User: The target is a bacterial helix-turn-helix domain protein: MKAARLETSPRLQRVLDYLSDGREHSTLDIVVGASVCAVNSCIAELRANGYHITCRREGDVWLYRLVARAEAA

The starting binder is a nanobody: QVQLQESGGGLVQAGGSLRLSCATSTHLSNLRAVAWFRQAPGKEREFVAVLRLLIDRPDYANSVKNRFTISRDNAKNTVYLQMNSLKPEDTAVYYCAASKGVVLYPRPEEFDNWGQGTQVTVSS

Folding the sequences together gives this model.
């Protein structure tokens, strides 16, 4: 299945808005802050919609960050 | 199309508090973000606070963090800026702005609709 379109996916919109502060957020932060369950899927779908999201590991947690370059300009 | 009306500005002594209101002509559920900006004489309009409405998440400029609080009242279609511990450098015209789309970086060009502004003056 192809990634859901951002404009018709409330869960993708919530995740995008949560990451829009440009800071790093853990998987749990995103679950709680954006009210979603499948964070990895949401990140993959946002990437497919053209958003640049980095991921790094700190200890046993994964940290995601929306890079400023994601906007079309 | 969306009309925004600021109120609550005025003159206040340093250390004092004010609450600004931004009444919107639409339900807040129709908006994605509401923000406050301010402009002091001779300066560019600067970001103060934003409320991302889908996730009810506030964010603040470093200069106002822990002193200002953005909040909303859905029943009144109104967003508030509670300003505490005011300083003379907070003196500016405060503008409310709204967007129906995602706001990645709260810059003035990210917002579709603007109020006329309300003057806040903090005397020493």
């Amino acid at each position: 299945m192809k990634a859901a379109r951002l404009e018709t996916s409330p869960r993708l919109q919530r995740v995008l808005d949560y990451l829009s502060d440009g800071r790093e957020h853990s998987t749990l932060d995103i679950v709680v802050g954006a009210s979603v369950c499948a964070v990895n899927s949401c990140i993959a779908e946002l990437r497919a919609n053209g958003y640049h999201i980095t991921c790094r590991r700190e200890g046993d947690v994964w940290l995601y960050r929306l890079v400023a370059r994601a906007e079309a300009a | 199309q969306v009309q925004l009306q600021e109120s609550g500005g005025g003159l206040v002594q340093a250390g004092g508090s004010l609450r600004l209101s931004c009444a919107t002509s639409t339900h807040l559920s129709n908006l994605r973000a509401v923000a406050w900006f301010r402009q002091a004489p001779g300066k560019e309009r600067e970001f103060v606070a934003v409320l991302r409405l889908l996730i009810d998440r506030p964010d603040y400029a470093n200069s106002v963090k822990n002193r200002f609080t953005i909040s909303r009242d859905n029943a009144k279609n109104t967003v508030y800026l509670q300003m505490n511990s005011l300083k003379p450098e907070d003196t500016a015209v405060y503008y409310c702005a709204a967007s129906k789309g995602v706001v990645l970086y709260p810059r003035p060009e990210e917002f579709d609709n603007w109020g006329q502004g309300t003057q806040v003056t903090v005397s020493s």

Where do they meet?

Advisor: Nothing here has been made or tested, so every structure and outcome is a prediction. The nanobody's CDR1 and CDR2 loops lie against the target helix around Q13 and D17, and CDR3 reaches target L16 and L66 on a nearby strand. Binder R32 and R57 form salt bridges with target D17 and D21, respectively. Numbering is sequential along each chain, rather than by an antibody scheme. Each round modifies the reference, meaning the best design so far.

User: What do L104W and R107E do in CDR3?

Advisor: The design ranks lower. Binder L104 rests on target L66, while R107 has no lasting contact. The variant cannot be placed reliably, so either the bulky tryptophan or the charge reversal could be responsible.

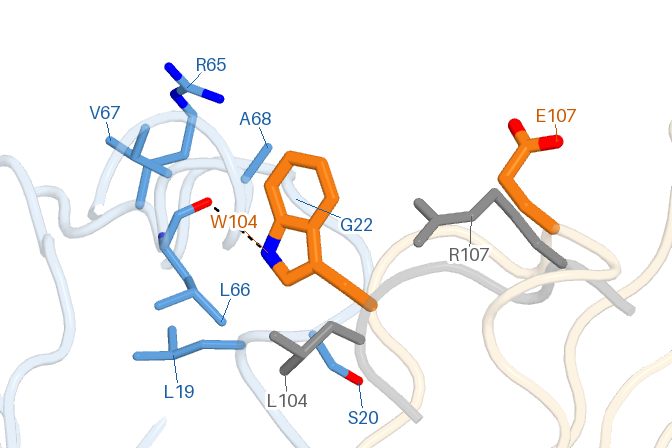
L104W and R107E near target S20 and L66, with old side chains gray, new ones orange and target residues blue. Each close-up shows one of several predicted models, with close polar atoms joined by dashes; only those that persist from model to model count as bonds in the text.

User: And V102M, also in CDR3?

Advisor: Predicted affinity falls. The valine sits against target L16. Methionine is also hydrophobic, though longer and more flexible, but its placement is uncertain and the contacts offer no explanation.

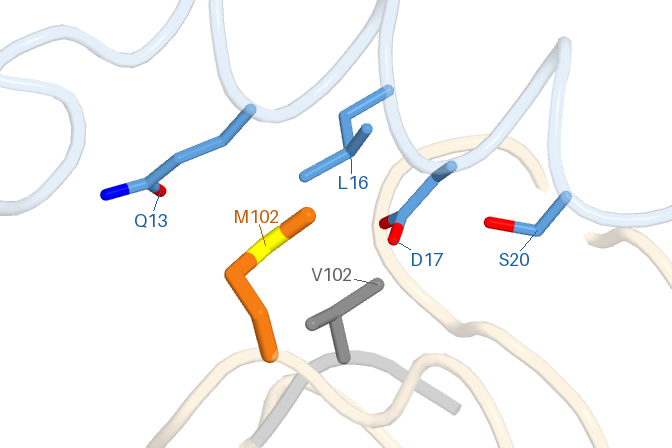
V102M beside target L16 and S20.

User: What about N30D with L104I?

Advisor: The pair is predicted to weaken binding. N30D adds negative charge at a CDR1 position with no regular target contact, and L104I moves the branch point of the side chain touching target L66. With the binding geometry unresolved, their effects cannot be separated.

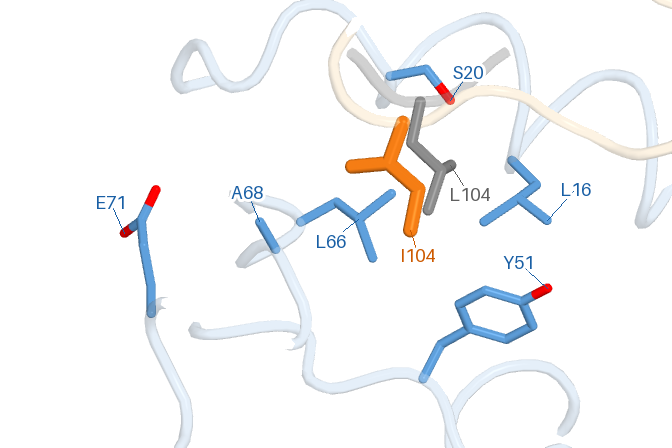
L104I near target S20 and L66.

User: How do R52N and Y105S fare?

Advisor: Predicted binding is reduced, and the starting design remains the reference. Binder R52 in CDR2 lies along target D17 and S20, while Y105 in CDR3 only grazes target L66 and V67. Asparagine may lack the reach and charge for that acidic patch, but no dependable model of the complex emerges.

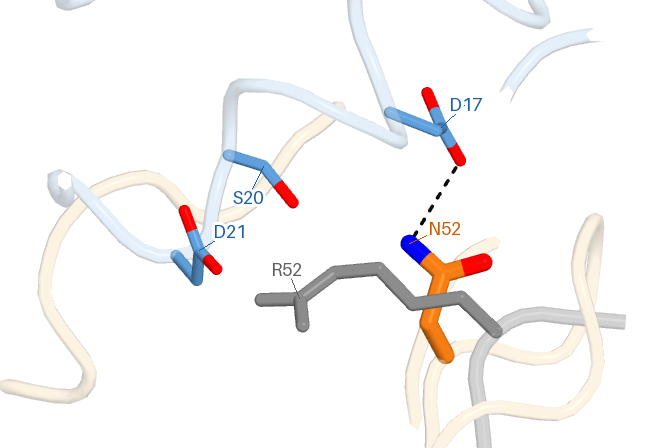
R52N with target D17, S20 and D21.

User: Next are V102M, Y105G and P108V together.

Advisor: Predicted affinity rises sharply, and all three changes enter the reference. Binder M102 keeps the contact with target L16, extends to S20 and hydrogen-bonds to R69 through its backbone. Binder G105 forms a backbone-to-backbone hydrogen bond with target S20, while position 108 still has no steady partner.

Since V102M alone ranks lower, its effect appears to depend on the surrounding loop. Gaining a glycine and losing a proline may let CDR3 settle closer, though no single change can take the credit.

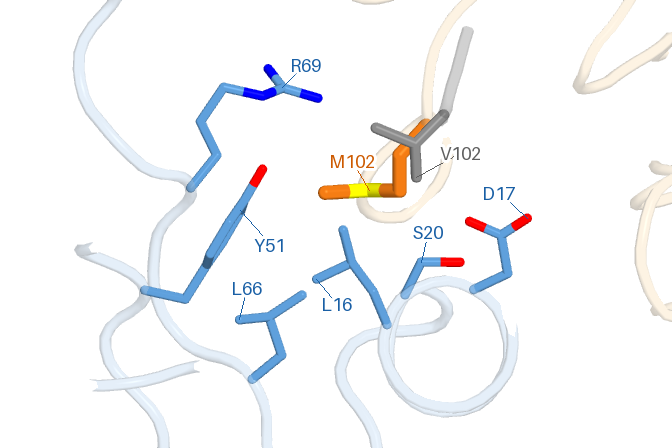
V102M among target L16, S20 and R69.

User: What happens with R32L, L54F and R107Y?

Advisor: This variant ranks far lower. R32L removes the charge that pairs with target D17, L54F enlarges a side chain lying on target Q13 and R14, and R107Y alters a position without steady contact. Losing the salt bridge is one plausible cause, but the variant's position on the target is unclear.

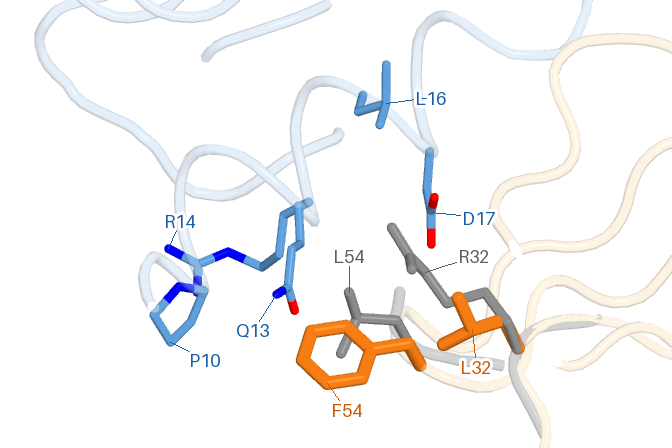
L54F and R32L, overlaid on the earlier pose, near target Q13, R14 and D17.

User: And I55L, R57K and E110N?

Advisor: The modelled interaction gets much weaker. In the reference, binder I55 lies across target R14, D17 and Y18, binder R57 engages target Y18 and D21, and binder E110 forms a salt bridge with target R69. Leucine alters the shape and asparagine drops a charge, while lysine stays positive. No trustworthy arrangement shows which matters.

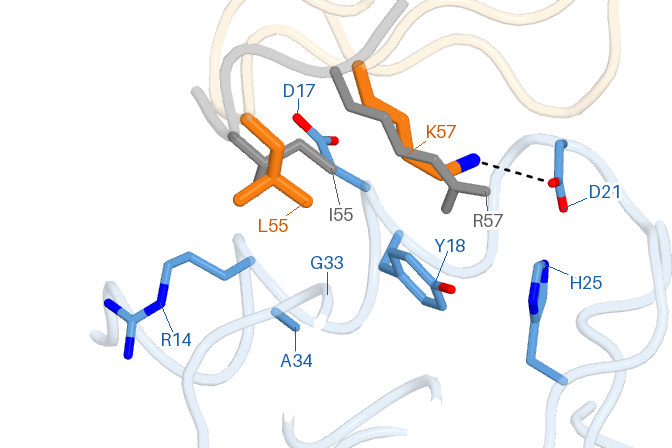
I55L and R57K near target R14, Y18 and D21.

User: What comes of D59Y, M102V and G105S?

Advisor: Predicted binding is greatly reduced. Binder D59 in CDR2 is close to the like charge of target D21, but it also pairs with target R23, which tyrosine cannot do through a salt bridge. The other changes shorten the side chain on target L16 and S20 and replace the glycine bonded to S20. The docking is too uncertain to single one out.

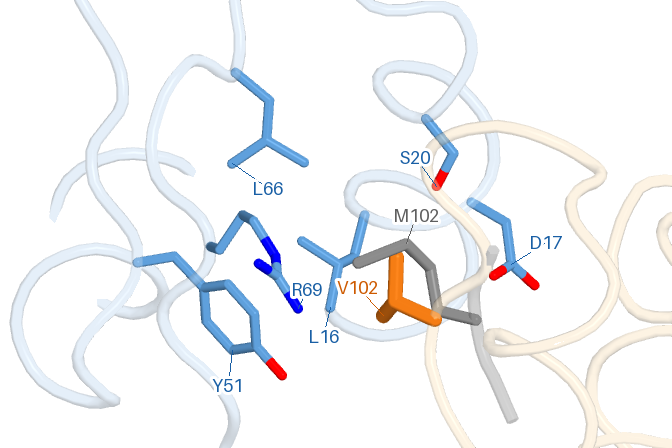
M102V near target L16, S20 and R69.

User: How about I55V with R57K?

Advisor: The pair is predicted to strengthen binding, and both changes are carried forward. Binder V55 retains target R14, D17 and Y18 and adds A34. Binder K57 keeps the packing on target Y18 and the salt bridge to D21, though the hydrogen bond to the Y18 backbone goes.

Nearby, binder R52 gains contact with target D21, while binder R32 and L54 lose packing on target D17 and R14, respectively. The smaller valine may let CDR2 seat differently, but neither change is tried alone.

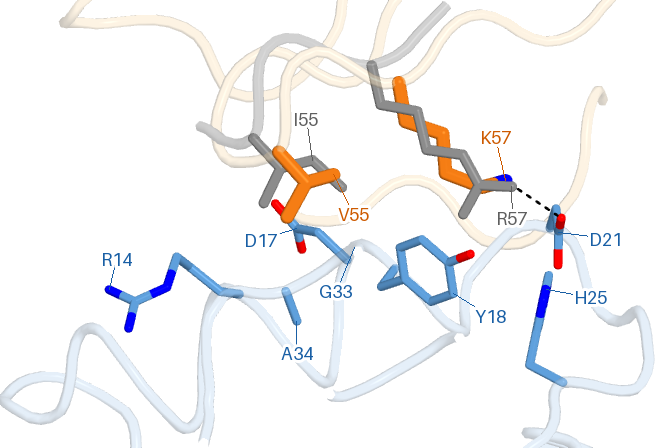
I55V and R57K with target Y18, D21 and A34.

User: What do R52S, L54G and V55I do to CDR2?

Advisor: Predicted affinity falls steeply. Binder R52 hydrogen-bonds to the side chain and backbone of target S20, whereas serine only brushes D17 and S20. Glycine gives up the leucine's packing on target Q13, and isoleucine misses target A34. The short replacements at 52 and 54 probably leave too little against the helix.

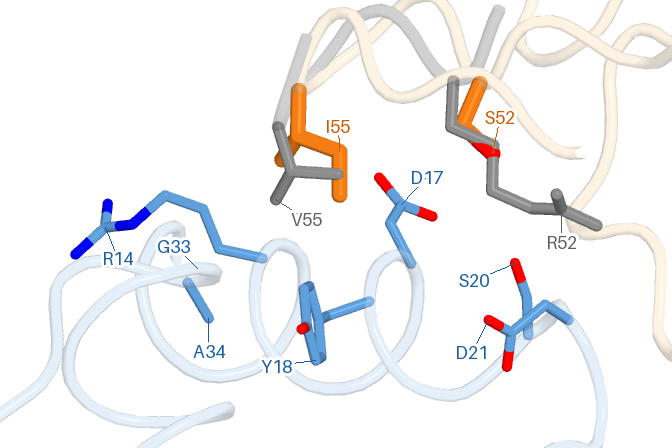
V55I and R52S near target D17, S20 and A34.

User: And R32Q with G105D?

Advisor: The design ranks much lower, with no convincing bound arrangement. Neutral glutamine cannot keep the salt bridge to target D17, and aspartate adds bulk and charge where the binder's backbone meets target S20. Either could be costly.

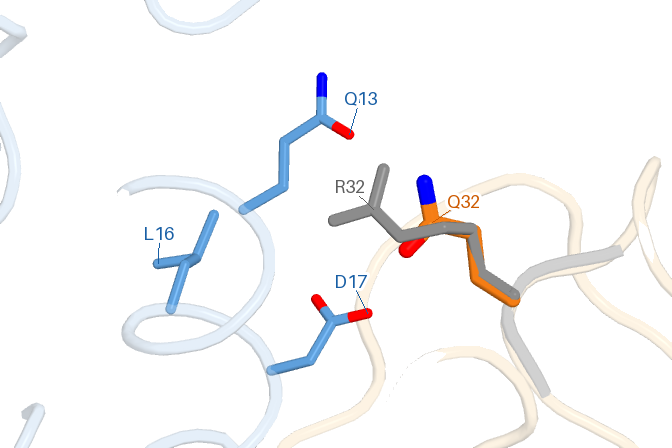
R32Q, overlaid on the earlier pose, near target Q13 and D17.

User: What does G105Y do on its own?

Advisor: The modelled interaction gets weaker. The tyrosine touches target A68, and binder R32 regains packing on target D17, but the backbone hydrogen bond with target S20 disappears. This isolates position 105 and suggests that the close backbone approach glycine allows is worth more than the ring's contact.

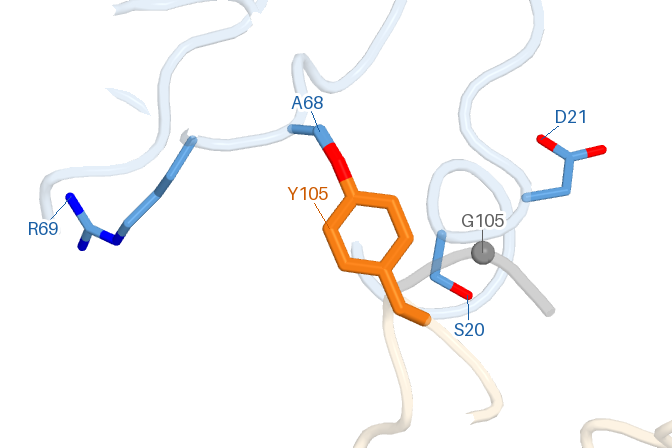
G105Y near target S20 and A68.

User: What about R32G, V103L and G105A?

Advisor: Together they are predicted to weaken binding greatly. R32G removes the partner of target D17, while binder V103 and G105 both hydrogen-bond to target S20 through their backbones. New side chains might disturb that stretch of CDR3, but the model is too unsettled to tell.

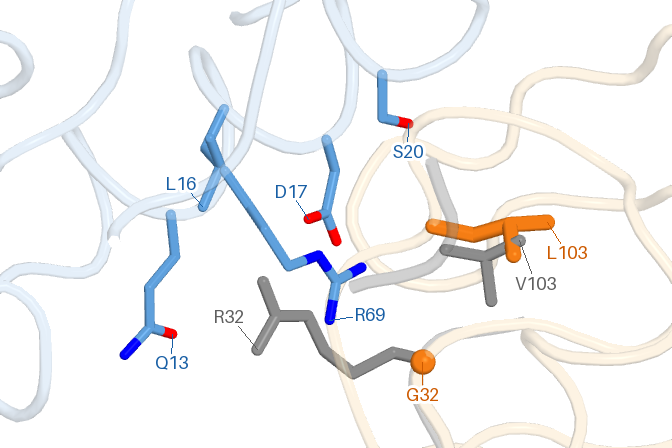
R32G and V103L, overlaid on the earlier pose, near target D17 and S20.

User: How does L104T fare?

Advisor: Predicted binding is sharply reduced. The leucine lies against target S20 and L66, whereas the smaller, more polar threonine just skims S20. In CDR2, binder R52 also loses its hydrogen bond to the target's S20 backbone and its packing on D21. Position 104 seems to steady the interface beyond its own loop.

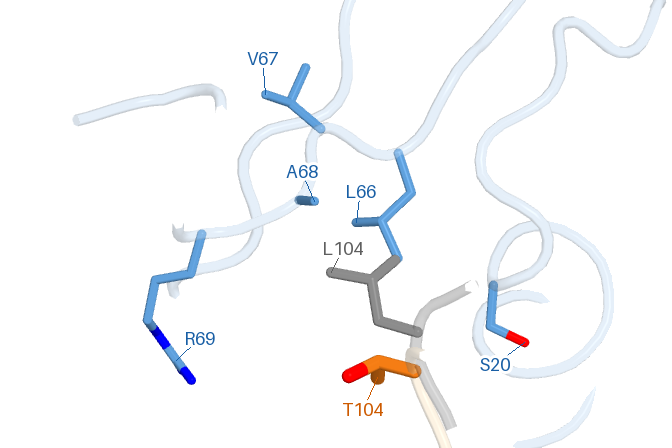
L104T beside target S20 and L66.

User: And L104F?

Advisor: It ranks higher and becomes the reference. Phenylalanine keeps target S20 and L66 and also reaches G22, V67 and A68. Its flat, nonpolar ring probably covers this surface between helix and strand more fully than leucine does.

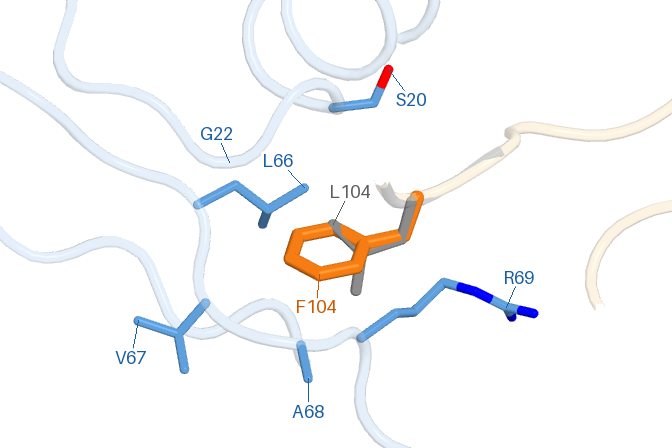
L104F with target S20, G22, L66, V67 and A68.

User: What follows from R32I, M102V and G105R?

Advisor: Predicted affinity drops a long way. Isoleucine cannot pair with the charge of target D17, valine has less reach toward target L16 and S20, and arginine puts a long side chain where glycine approaches S20. These remain possible causes, since the complex is not modelled with confidence.

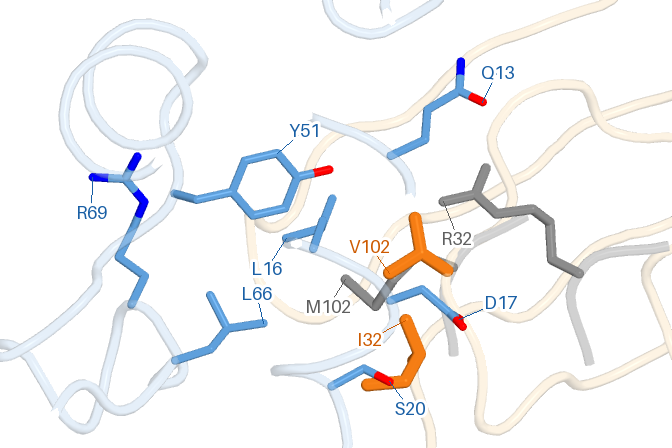
M102V and R32I near target L16, D17 and S20.

User: And V55N with V103Y?

Advisor: The modelled interaction gets far weaker. Asparagine brings a polar amide to the spot where valine nestles against target Y18 and A34. Tyrosine adds bulk where the binder's backbone bonds to target S20. Without a reliable placement, the cause stays open.

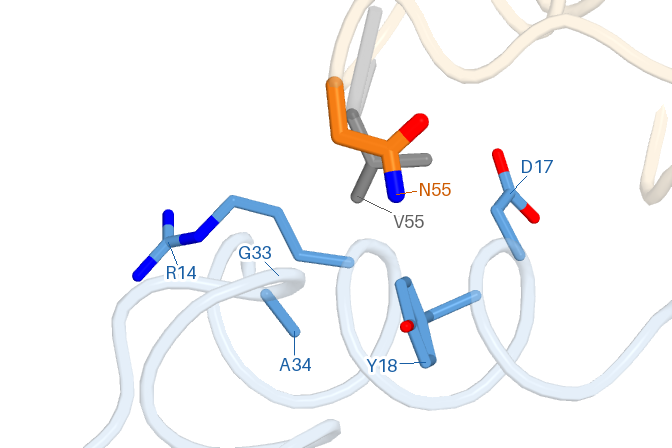
V55N, overlaid on the earlier pose, near target Y18 and A34.

User: What does F104H do?

Advisor: Predicted binding is greatly reduced, so phenylalanine stays. Histidine still touches target S20, L66, V67 and A68, and even adds hydrogen bonds to the backbones of L66 and A68, while losing G22. The contacts alone do not explain so large a drop. Stripping water from a polar ring may cost more than those bonds repay.

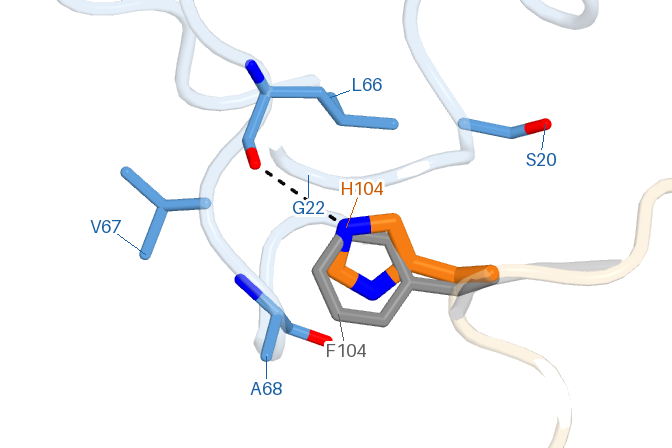
F104H with target G22, L66 and A68.

User: Which design is best overall?

Advisor: The reference established by L104F, which also carries I55V, R57K, V102M, Y105G and P108V. It ranks far higher than the start, and its interface is predicted with confidence.

Its sequence is: QVQLQESGGGLVQAGGSLRLSCATSTHLSNLRAVAWFRQAPGKEREFVAVLRLLVDKPDYANSVKNRFTISRDNAKNTVYLQMNSLKPEDTAVYYCAASKGMVFGPRVEEFDNWGQGTQVTVSS

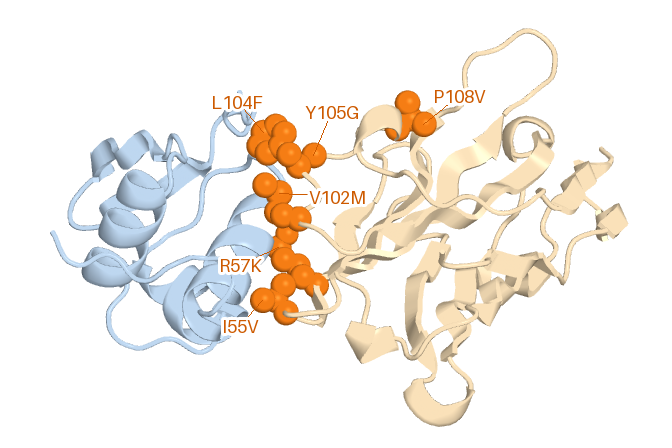
The final complex, with the target pale blue, the binder pale orange and side chains that differ from the start as orange spheres.

User: So what does this target want from a binder?

Advisor: The predictions favor a binder that closes around target S20 from both CDR2 and CDR3. Single changes give the clearest evidence: binder position 104 favors a nonpolar ring reaching target L66, V67 and A68, and position 105 favors glycine, whose backbone bonds to S20. Binder V103 also bonds to S20, and M102 covers target L16, although methionine appears only in a favorable design when the rest of the loop changes too.

Grouped changes give more tentative support to positive side chains facing the target's acidic residues: binder R32 at D17, R52 at S20 and D21, and K57 at D21. Binder D59 pairs with target R23, while hydrophobic L54 and compact V55 cover target Q13 and the patch around Y18 and A34.

The predictions argue against polar residues at 104, replacing the glycine at 105 and, less certainly, removing the arginines at 32 and 52. They also caution against trading a nonpolar fit for extra hydrogen bonds.